# Mutations on a two-helix minibinder against a DUF6415 family protein from Streptomyces

The surface covered by the binder is mostly helical, with one loop crossing its edge. It mixes exposed aromatic and aliphatic side chains with acids and arginines, so a binder there has to offer both grease and well-placed charge. The target is a DUF6415 family natural product biosynthesis protein from Streptomyces.

Target sequence: MPLAVVPPLTPARVDAQLIRSTCERVIWQVTEAEATEYASTLDLLHGFIGLLLPTVSGRLRELRGEWAQTAGHVITRVEGALAVPEKEQGAEHLHDVAMLCRALLTLHELPAPAPAGA

Starting binder, 73 residues: MESLSISYFFLEMGEDIKGMAKKYKKLKAKGKTEEAERIRRNLKRTIRWYMEFMKGPSGDPEARELFEALAKL

Folding the sequences together gives this model.
Amino acid sequence: MPLAVVPPLTPARVDAQLIRSTCERVIWQVTEAEATEYASTLDLLHGFIGLLLPTVSGRLRELRGEWAQTAGHVITRVEGALAVPEKEQGAEHLHDVAMLCRALLTLHELPAPAPAGA
Amino acid sequence: MESLSISYFFLEMGEDIKGMAKKYKKLKAKGKTEEAERIRRNLKRTIRWYMEFMKGPSGDPEARELFEALAKL
């Protein structure tokens, strides 16, 4: 499955500034979005979560204490949000997804606890 | 480092809450009632997120009390 229209030079690179600014735009939004903008923004946030969730989940196994409990909490909430049926995906849902996506990014960006000697 | 990571989440949401409260007052003073109401709804939703997050392993009752008062704006 080649990326015929674009060369796939950096297919998995995470753009943290794009993710954060997108989330913050949604969180701070004070105007009603058009339906097409809403749907495309939600699709974009779902894509960001798809990039972040596996890496954060993998790091969870290496973590201890309150950090691990907090990361697990966020992951559970993300999985719940992804399971919301399309007919329940309104403006409040979009705000929730943006908050969760930013939380995932924050977990992704935090330095790992001191590396285990093992 | 573990407490620092948790504080990071609270700082992010805390800054959102402070900024939204300031923006609400500014819009209200300018008579932009519709925009002020929408930021107030966003503020209340963000406070609810903070409060629900605080019910996890590291809730803070003093922060909870403060943000409940802000939610009544």

On the target, W28, V74, M99, L100 and A103 supply nonpolar surface, E24, E32, E66, E92 and D96 supply negative charge, and R20, R77 and R102 supply positive charge. The loop from Q29 to T31 offers backbone polar groups. The binder lays two helices across this face. In the starting model, its first helix placed I6 and F9 against the target's helices, D16 in a salt bridge with R102, and M20 and K23 on W28. Its second helix paired R38 with E32 and R45 with E92, and set W49 and F53 into the nonpolar area. Both the structures and the verdicts on each change were computed, and nothing here was measured.

**Trial 1.** The mutation was G19M, in the binder's first helix. The variant was predicted to bind on par with the template, which stayed as it was. G19 had made only slight contact with the target's W28, and M19 laid a flexible nonpolar side chain against that ring. The added contact may simply have been worth little, since M20 and K23 already covered W28.

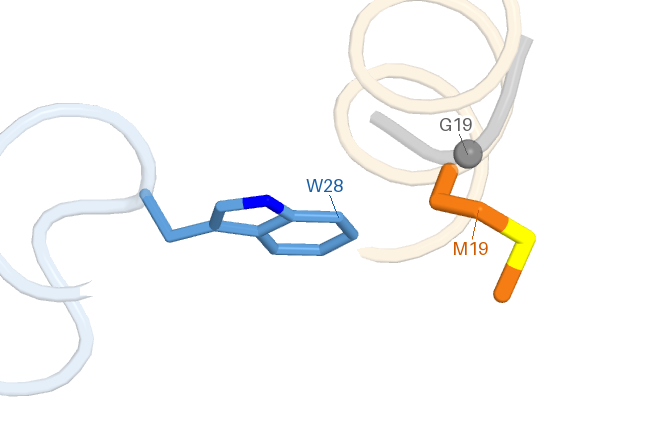
Close-up of G19M beside target residue W28, with the old side chain in gray, the new one in orange and the target in blue. Here and below, any dashes link polar atoms that lie close in one sampled model; the text follows the consensus of the predictions, so the two can differ.

**Trial 2.** The mutation was D16Y, midway along the first helix. All told, the variant was predicted to bind the target far more weakly, and the template was kept. D16 had formed a salt bridge with the target's R102. The model of Y16 was too uncertain to read contacts from, but tyrosine is neutral at ordinary pH, so loss of the charge opposite R102 is a likely reason.

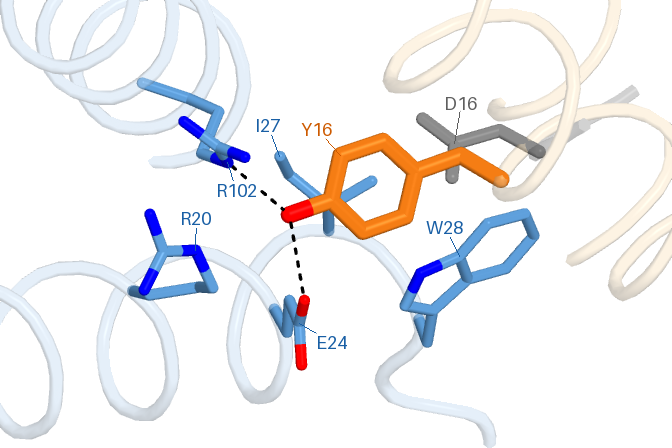
Close-up of D16Y with target residues R20, E24, I27, W28 and R102.

**Trial 3.** The mutation was S58F, late in the second helix. The way I see it, this was a predicted non-event for binding, and the template did not change. Both S58 and F58 only grazed the target's E66, so the larger aromatic ring found no real partner. Elsewhere, the binder's E12 gained a salt bridge with R102 but also sat near the like-charged E24, which may have left little net gain.

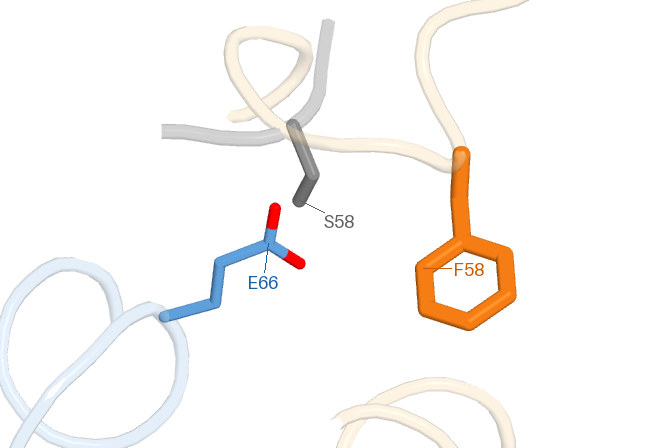
Close-up of S58F near target residue E66, with the old binder laid onto the new pose.

**Trial 4.** The mutation was N42Y, in the second helix. It was likely a wash by prediction, so N42 stayed in the template. N42 had made light contact with the target's I27, W28, Q29 and H95. Y42 hydrogen-bonded to the backbone of Q29 and rested on H95, while the binder's E35 and R38 gained contacts with V30. Against that, W49 lost its contact with M99, and the gains and losses may have cancelled.

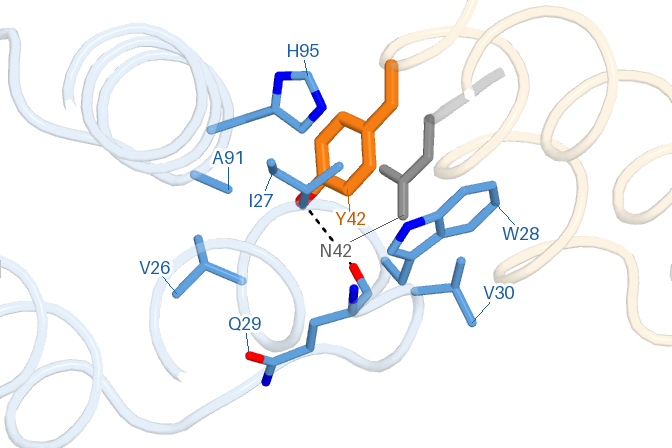
Close-up of N42Y with target residues V26, I27, W28, Q29, V30, A91 and H95.

**Trial 5.** The mutation was I6N, near the start of the first helix. Predicted binding by the variant resembled that of the template, which was retained. I6 had sat against the target's E66 and T70. N6 gave up T70 but kept E66, adding a hydrogen bond to it. A polar side chain suits an acid, and that may have made up for the lost nonpolar surface.

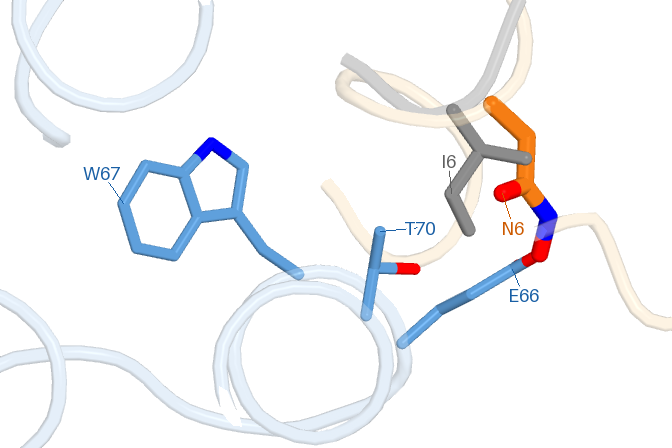
Close-up of I6N with target residues E66, W67 and T70.

**Trial 6.** The mutation was E2W, in the loop before the first helix. The variant was predicted to be on par with the template, and E2 was kept. E2 had brushed the target's W67, whereas W2 brushed A114 instead. The binder's T46 also came to rest on W28. The large indole apparently gained no firm hold, which would fit the flat result.

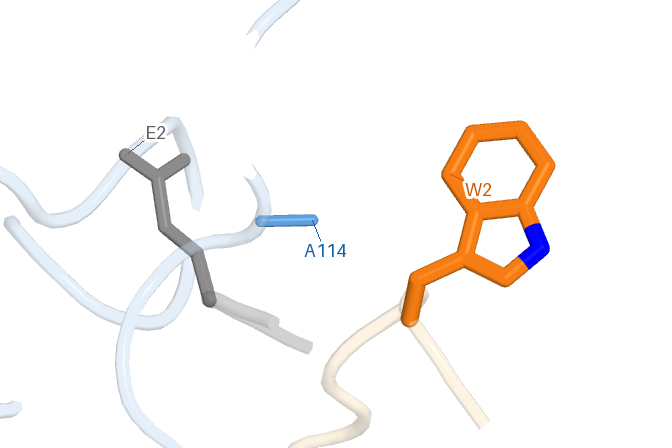
Close-up of E2W near target residue A114, with the old binder laid onto the new pose.

**Trial 7.** The mutation was F9Q, in the first helix. All told, the variant was predicted to bind the target no differently, and F9 remained in the template. F9 had lain against the target's T106 and L107, while Q9 made only slight contact with W67 and T106. Losing an aromatic ring from a nonpolar contact would normally be expected to cost something, and the contacts do not explain why it did not.

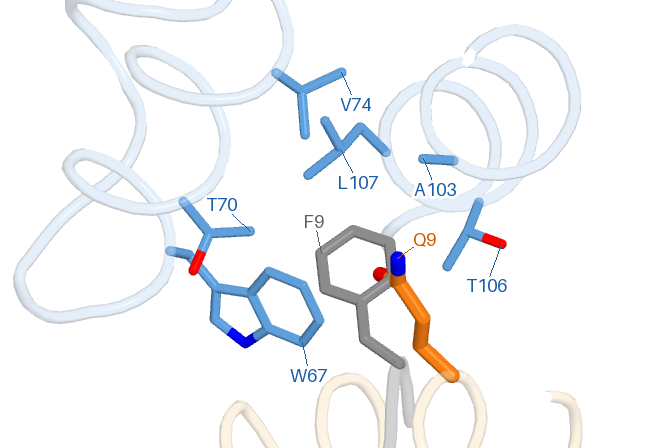
Close-up of F9Q with target residues W67, T70, V74, A103, T106 and L107.

**Trial 8.** The mutation was D16E, midway along the first helix. The way I see it, this was a large predicted gain for binding, and E16 entered the template. E16 kept the salt bridge with the target's R102 and added a hydrogen bond and close contact with W28, despite sitting near the like-charged E24. Keeping the negative charge while gaining W28 is a plausible reason. R38, N42 and R45 also gained contacts with T31, V30 and E32, respectively.

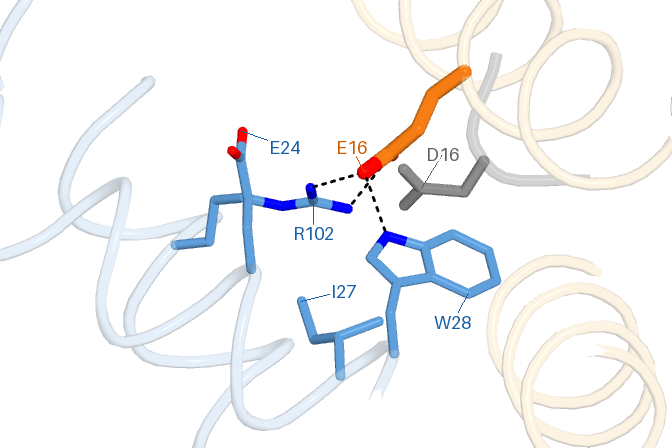
Close-up of D16E with target residues E24, I27, W28 and R102.

**Trial 9.** The mutations were I6Y in the first helix and F53L and G56V in the second. Together they were likely a setback by prediction, and none was carried forward. I6 had touched the target's E66, W67 and T70, but Y6 held nothing steadily. L53 made weaker contact than F53 around T70, H73 and V74, and V56 found no lasting partner. E12 gained salt bridges with R20 and R102, while N42 and R45 lost polar contacts. Thinner nonpolar contact may explain the result, but the three changes cannot be separated.

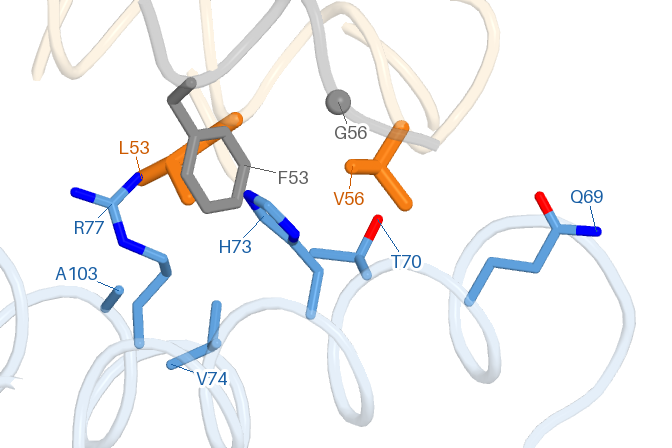
Close-up of F53L and G56V with target residues Q69, T70, H73, V74, R77 and A103.

**Trial 10.** The mutations were I6M in the first helix and N42D and R48G in the second. Predicted binding by the variant trailed far behind that of the template, which was kept. In the template, I6 touched the target's E66, W67 and T70, N42 hydrogen-bonded to the backbone of W28 and V30, and R48 paired with E92. The variant's pose was too uncertain to interpret. R48G certainly removed a charge that had faced an acid, but the share of each mutation is unknown.

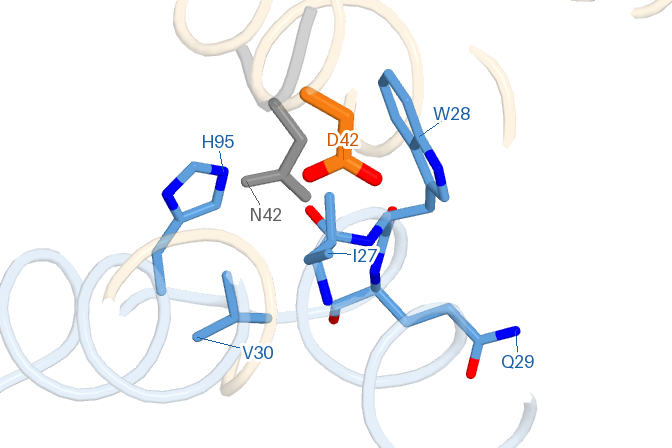
Close-up of N42D with target residues I27, W28, Q29, V30 and H95, with the variant laid onto the earlier design's pose.

**Trial 11.** The mutation was W49N, in the second helix. The variant was predicted to be far looser than the template, so W49 was retained. W49 had hydrogen-bonded to the target's D96 and covered D96, M99 and L100. N49 kept the hydrogen bond and some contact with M99 but lost L100. The hydrogen bond alone was evidently not enough in the prediction, and the missing aromatic bulk is the likely reason. N42 also lost its backbone hydrogen bonds to W28 and V30.

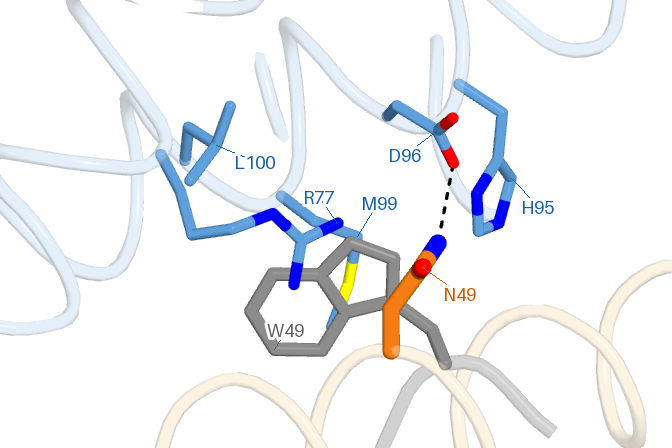
Close-up of W49N with target residues R77, H95, D96, M99 and L100.

**Trial 12.** The mutations were G14E and E16D in the first helix and G56V in the second. All told, the variant was predicted to bind the target more strongly, and all three entered the template, returning position 16 to aspartate. D16 kept the hydrogen bond to W28 and the salt bridge with R102. E14 had no steady target contact, while V56 settled against Q69. The pose shifted, E12 gained a salt bridge with R20, and N42 and L43 lost contacts around W28. The gain cannot be assigned to any one mutation.

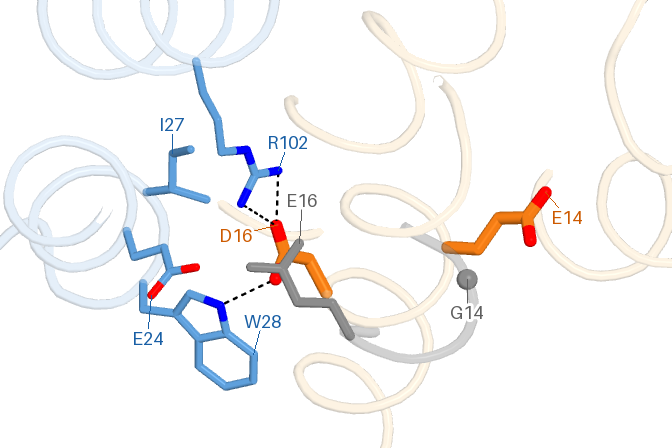
Close-up of E16D and G14E with target residues E24, I27, W28 and R102.

**Trial 13.** The mutations were D16S in the first helix and E34R and F53Y in the second. The way I see it, the set was a large predicted loss for binding, and the template was unchanged. S16 lost the salt bridge with the target's R102 and only skimmed E24 and W28. R34, like E34, had no steady contact. Y53 moved from H73, V74, L100 and A103 to R77, and I6 lost E66 and W67. Loss of the acid at position 16 probably contributed, though the trial does not isolate it.

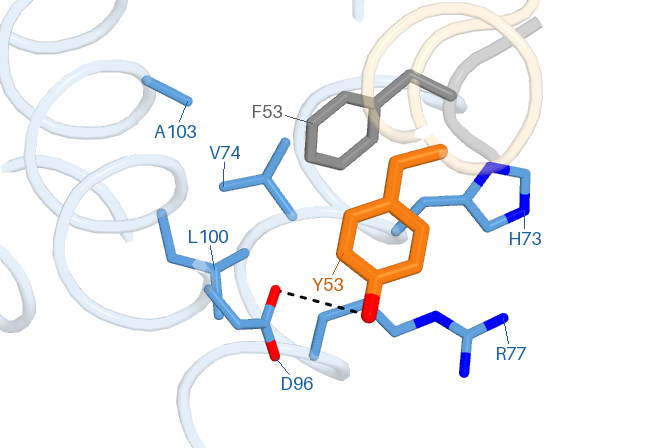
Close-up of F53Y with target residues H73, V74, R77, D96, L100 and A103.

**Trial 14.** The mutation was F9Y, in the first helix. It was likely a setback by prediction, and F9 stayed. F9 had touched the target's W67, T70, V74, A103, T106 and L107, while Y9 kept only T70, A103 and T106. The added hydroxyl makes the ring more polar, which may suit this largely nonpolar patch less well. E12 gained a hydrogen bond to T106 but lost its contact with R20.

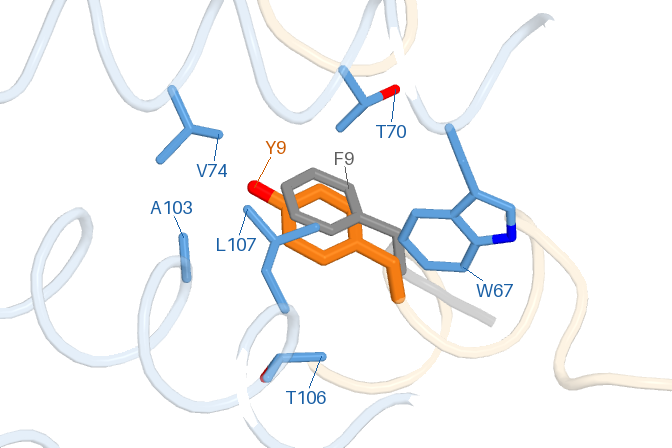
Close-up of F9Y with target residues W67, T70, V74, A103, T106 and L107.

**Trial 15.** The mutation was P57V, late in the second helix. Predicted binding by the variant surpassed that of the template, and V57 was carried forward. P57 had only touched the target's E66 lightly, and V57 made fuller contact with it. Other contacts were lost: M1 with P111, I6 with T70 and E52 with R77. Valine, unlike proline, leaves its backbone NH free for helix hydrogen bonding, which may have helped more than the contact itself.

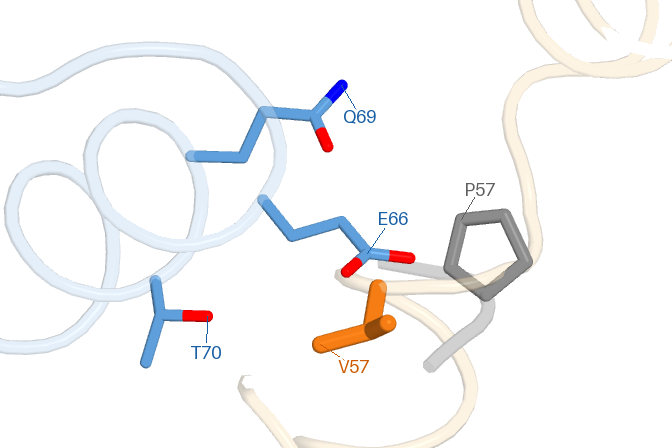
Close-up of P57V with target residues E66, Q69 and T70.

**Trial 16.** The mutation was T46V, in the second helix. The variant was predicted to be on par with the template, which kept T46. T46 had hydrogen-bonded to the target's H95 and rested on M99. V46 cannot make that hydrogen bond but kept M99, and E35 gained contact with V30. The preserved nonpolar contact may have offset the lost polar one.

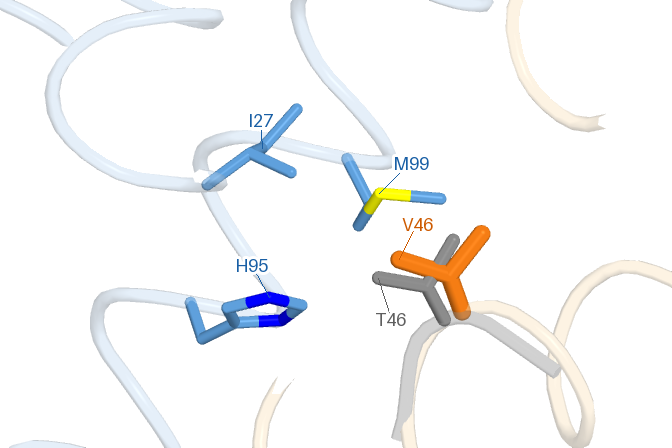
Close-up of T46V with target residues I27, H95 and M99.

**Trial 17.** The mutations were F9I and D16N in the first helix and N42Y in the second. All told, the variant was predicted to bind the target far more weakly, and the template held. I9 lost W67, T70 and V74 while gaining T106 and L107. N16 kept a hydrogen bond to R102 but lost the salt bridge and W28. Y42 kept the backbone of Q29 and H95. The lost charge at position 16 is a likely contributor, though the changes came together.

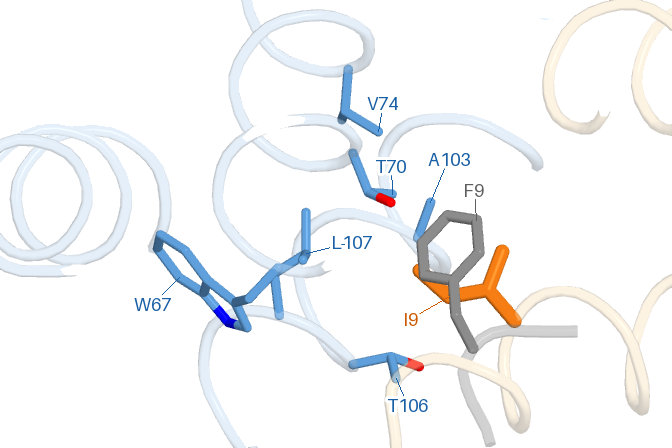
Close-up of F9I with target residues W67, T70, V74, A103, T106 and L107.

**Trial 18.** The mutation was R38I, in the second helix. The way I see it, this was a predicted non-event for binding, and R38 was retained. R38 had hydrogen-bonded to the backbone of the target's V30 and lain against V30 and T31. I38 lost the hydrogen bond but covered V30, T31 and E32, while R41 picked up a salt bridge with E32. Nonpolar contact and a replacement charge pair may have balanced the loss.

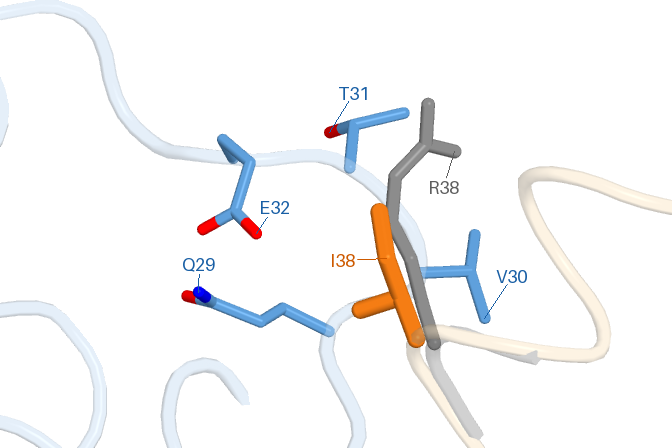
Close-up of R38I with target residues Q29, V30, T31 and E32.

The best design overall was the template from trial 15, which differs from the start by G14E, G56V and P57V and was predicted to bind far better than it.

Final binder: MESLSISYFFLEMEEDIKGMAKKYKKLKAKGKTEEAERIRRNLKRTIRWYMEFMKVVSGDPEARELFEALAKL

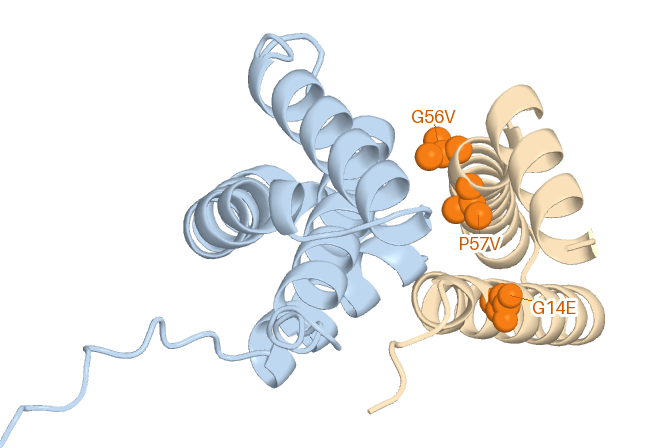
The whole final complex, with the target in pale blue, the binder in pale orange and the side chains that differ from the start as orange spheres.

The predictions favor a binder that keeps an acid at position 16, facing the target's R102 and W28. Both aspartate and glutamate served there, whereas tyrosine alone, and serine or asparagine in combination, accompanied large predicted losses. They also favor a large aromatic at position 49, over D96, M99 and L100, where asparagine fared far worse.

Position 9 favors phenylalanine against the patch around W67, V74 and A103. Tyrosine was worse there, and isoleucine appeared in a failing set, yet glutamine cost nothing in the starting design, so the need may depend on the rest of the interface. Phenylalanine is also the safer choice at position 53, though its replacements were only tried in combination.

Near E66, valine at position 57 was favored over proline. Valine at 56 appeared in both a gaining and a losing set, so its own value is unsettled, as is that of glutamate at 14. Positions 2, 19, 38, 46 and 58 tolerated the single changes tried, as did 6 and 42, although other changes at those last two sat in losing sets. What the predictions most advise against is giving up the negative charge facing R102 or the aromatic bulk over M99 and L100.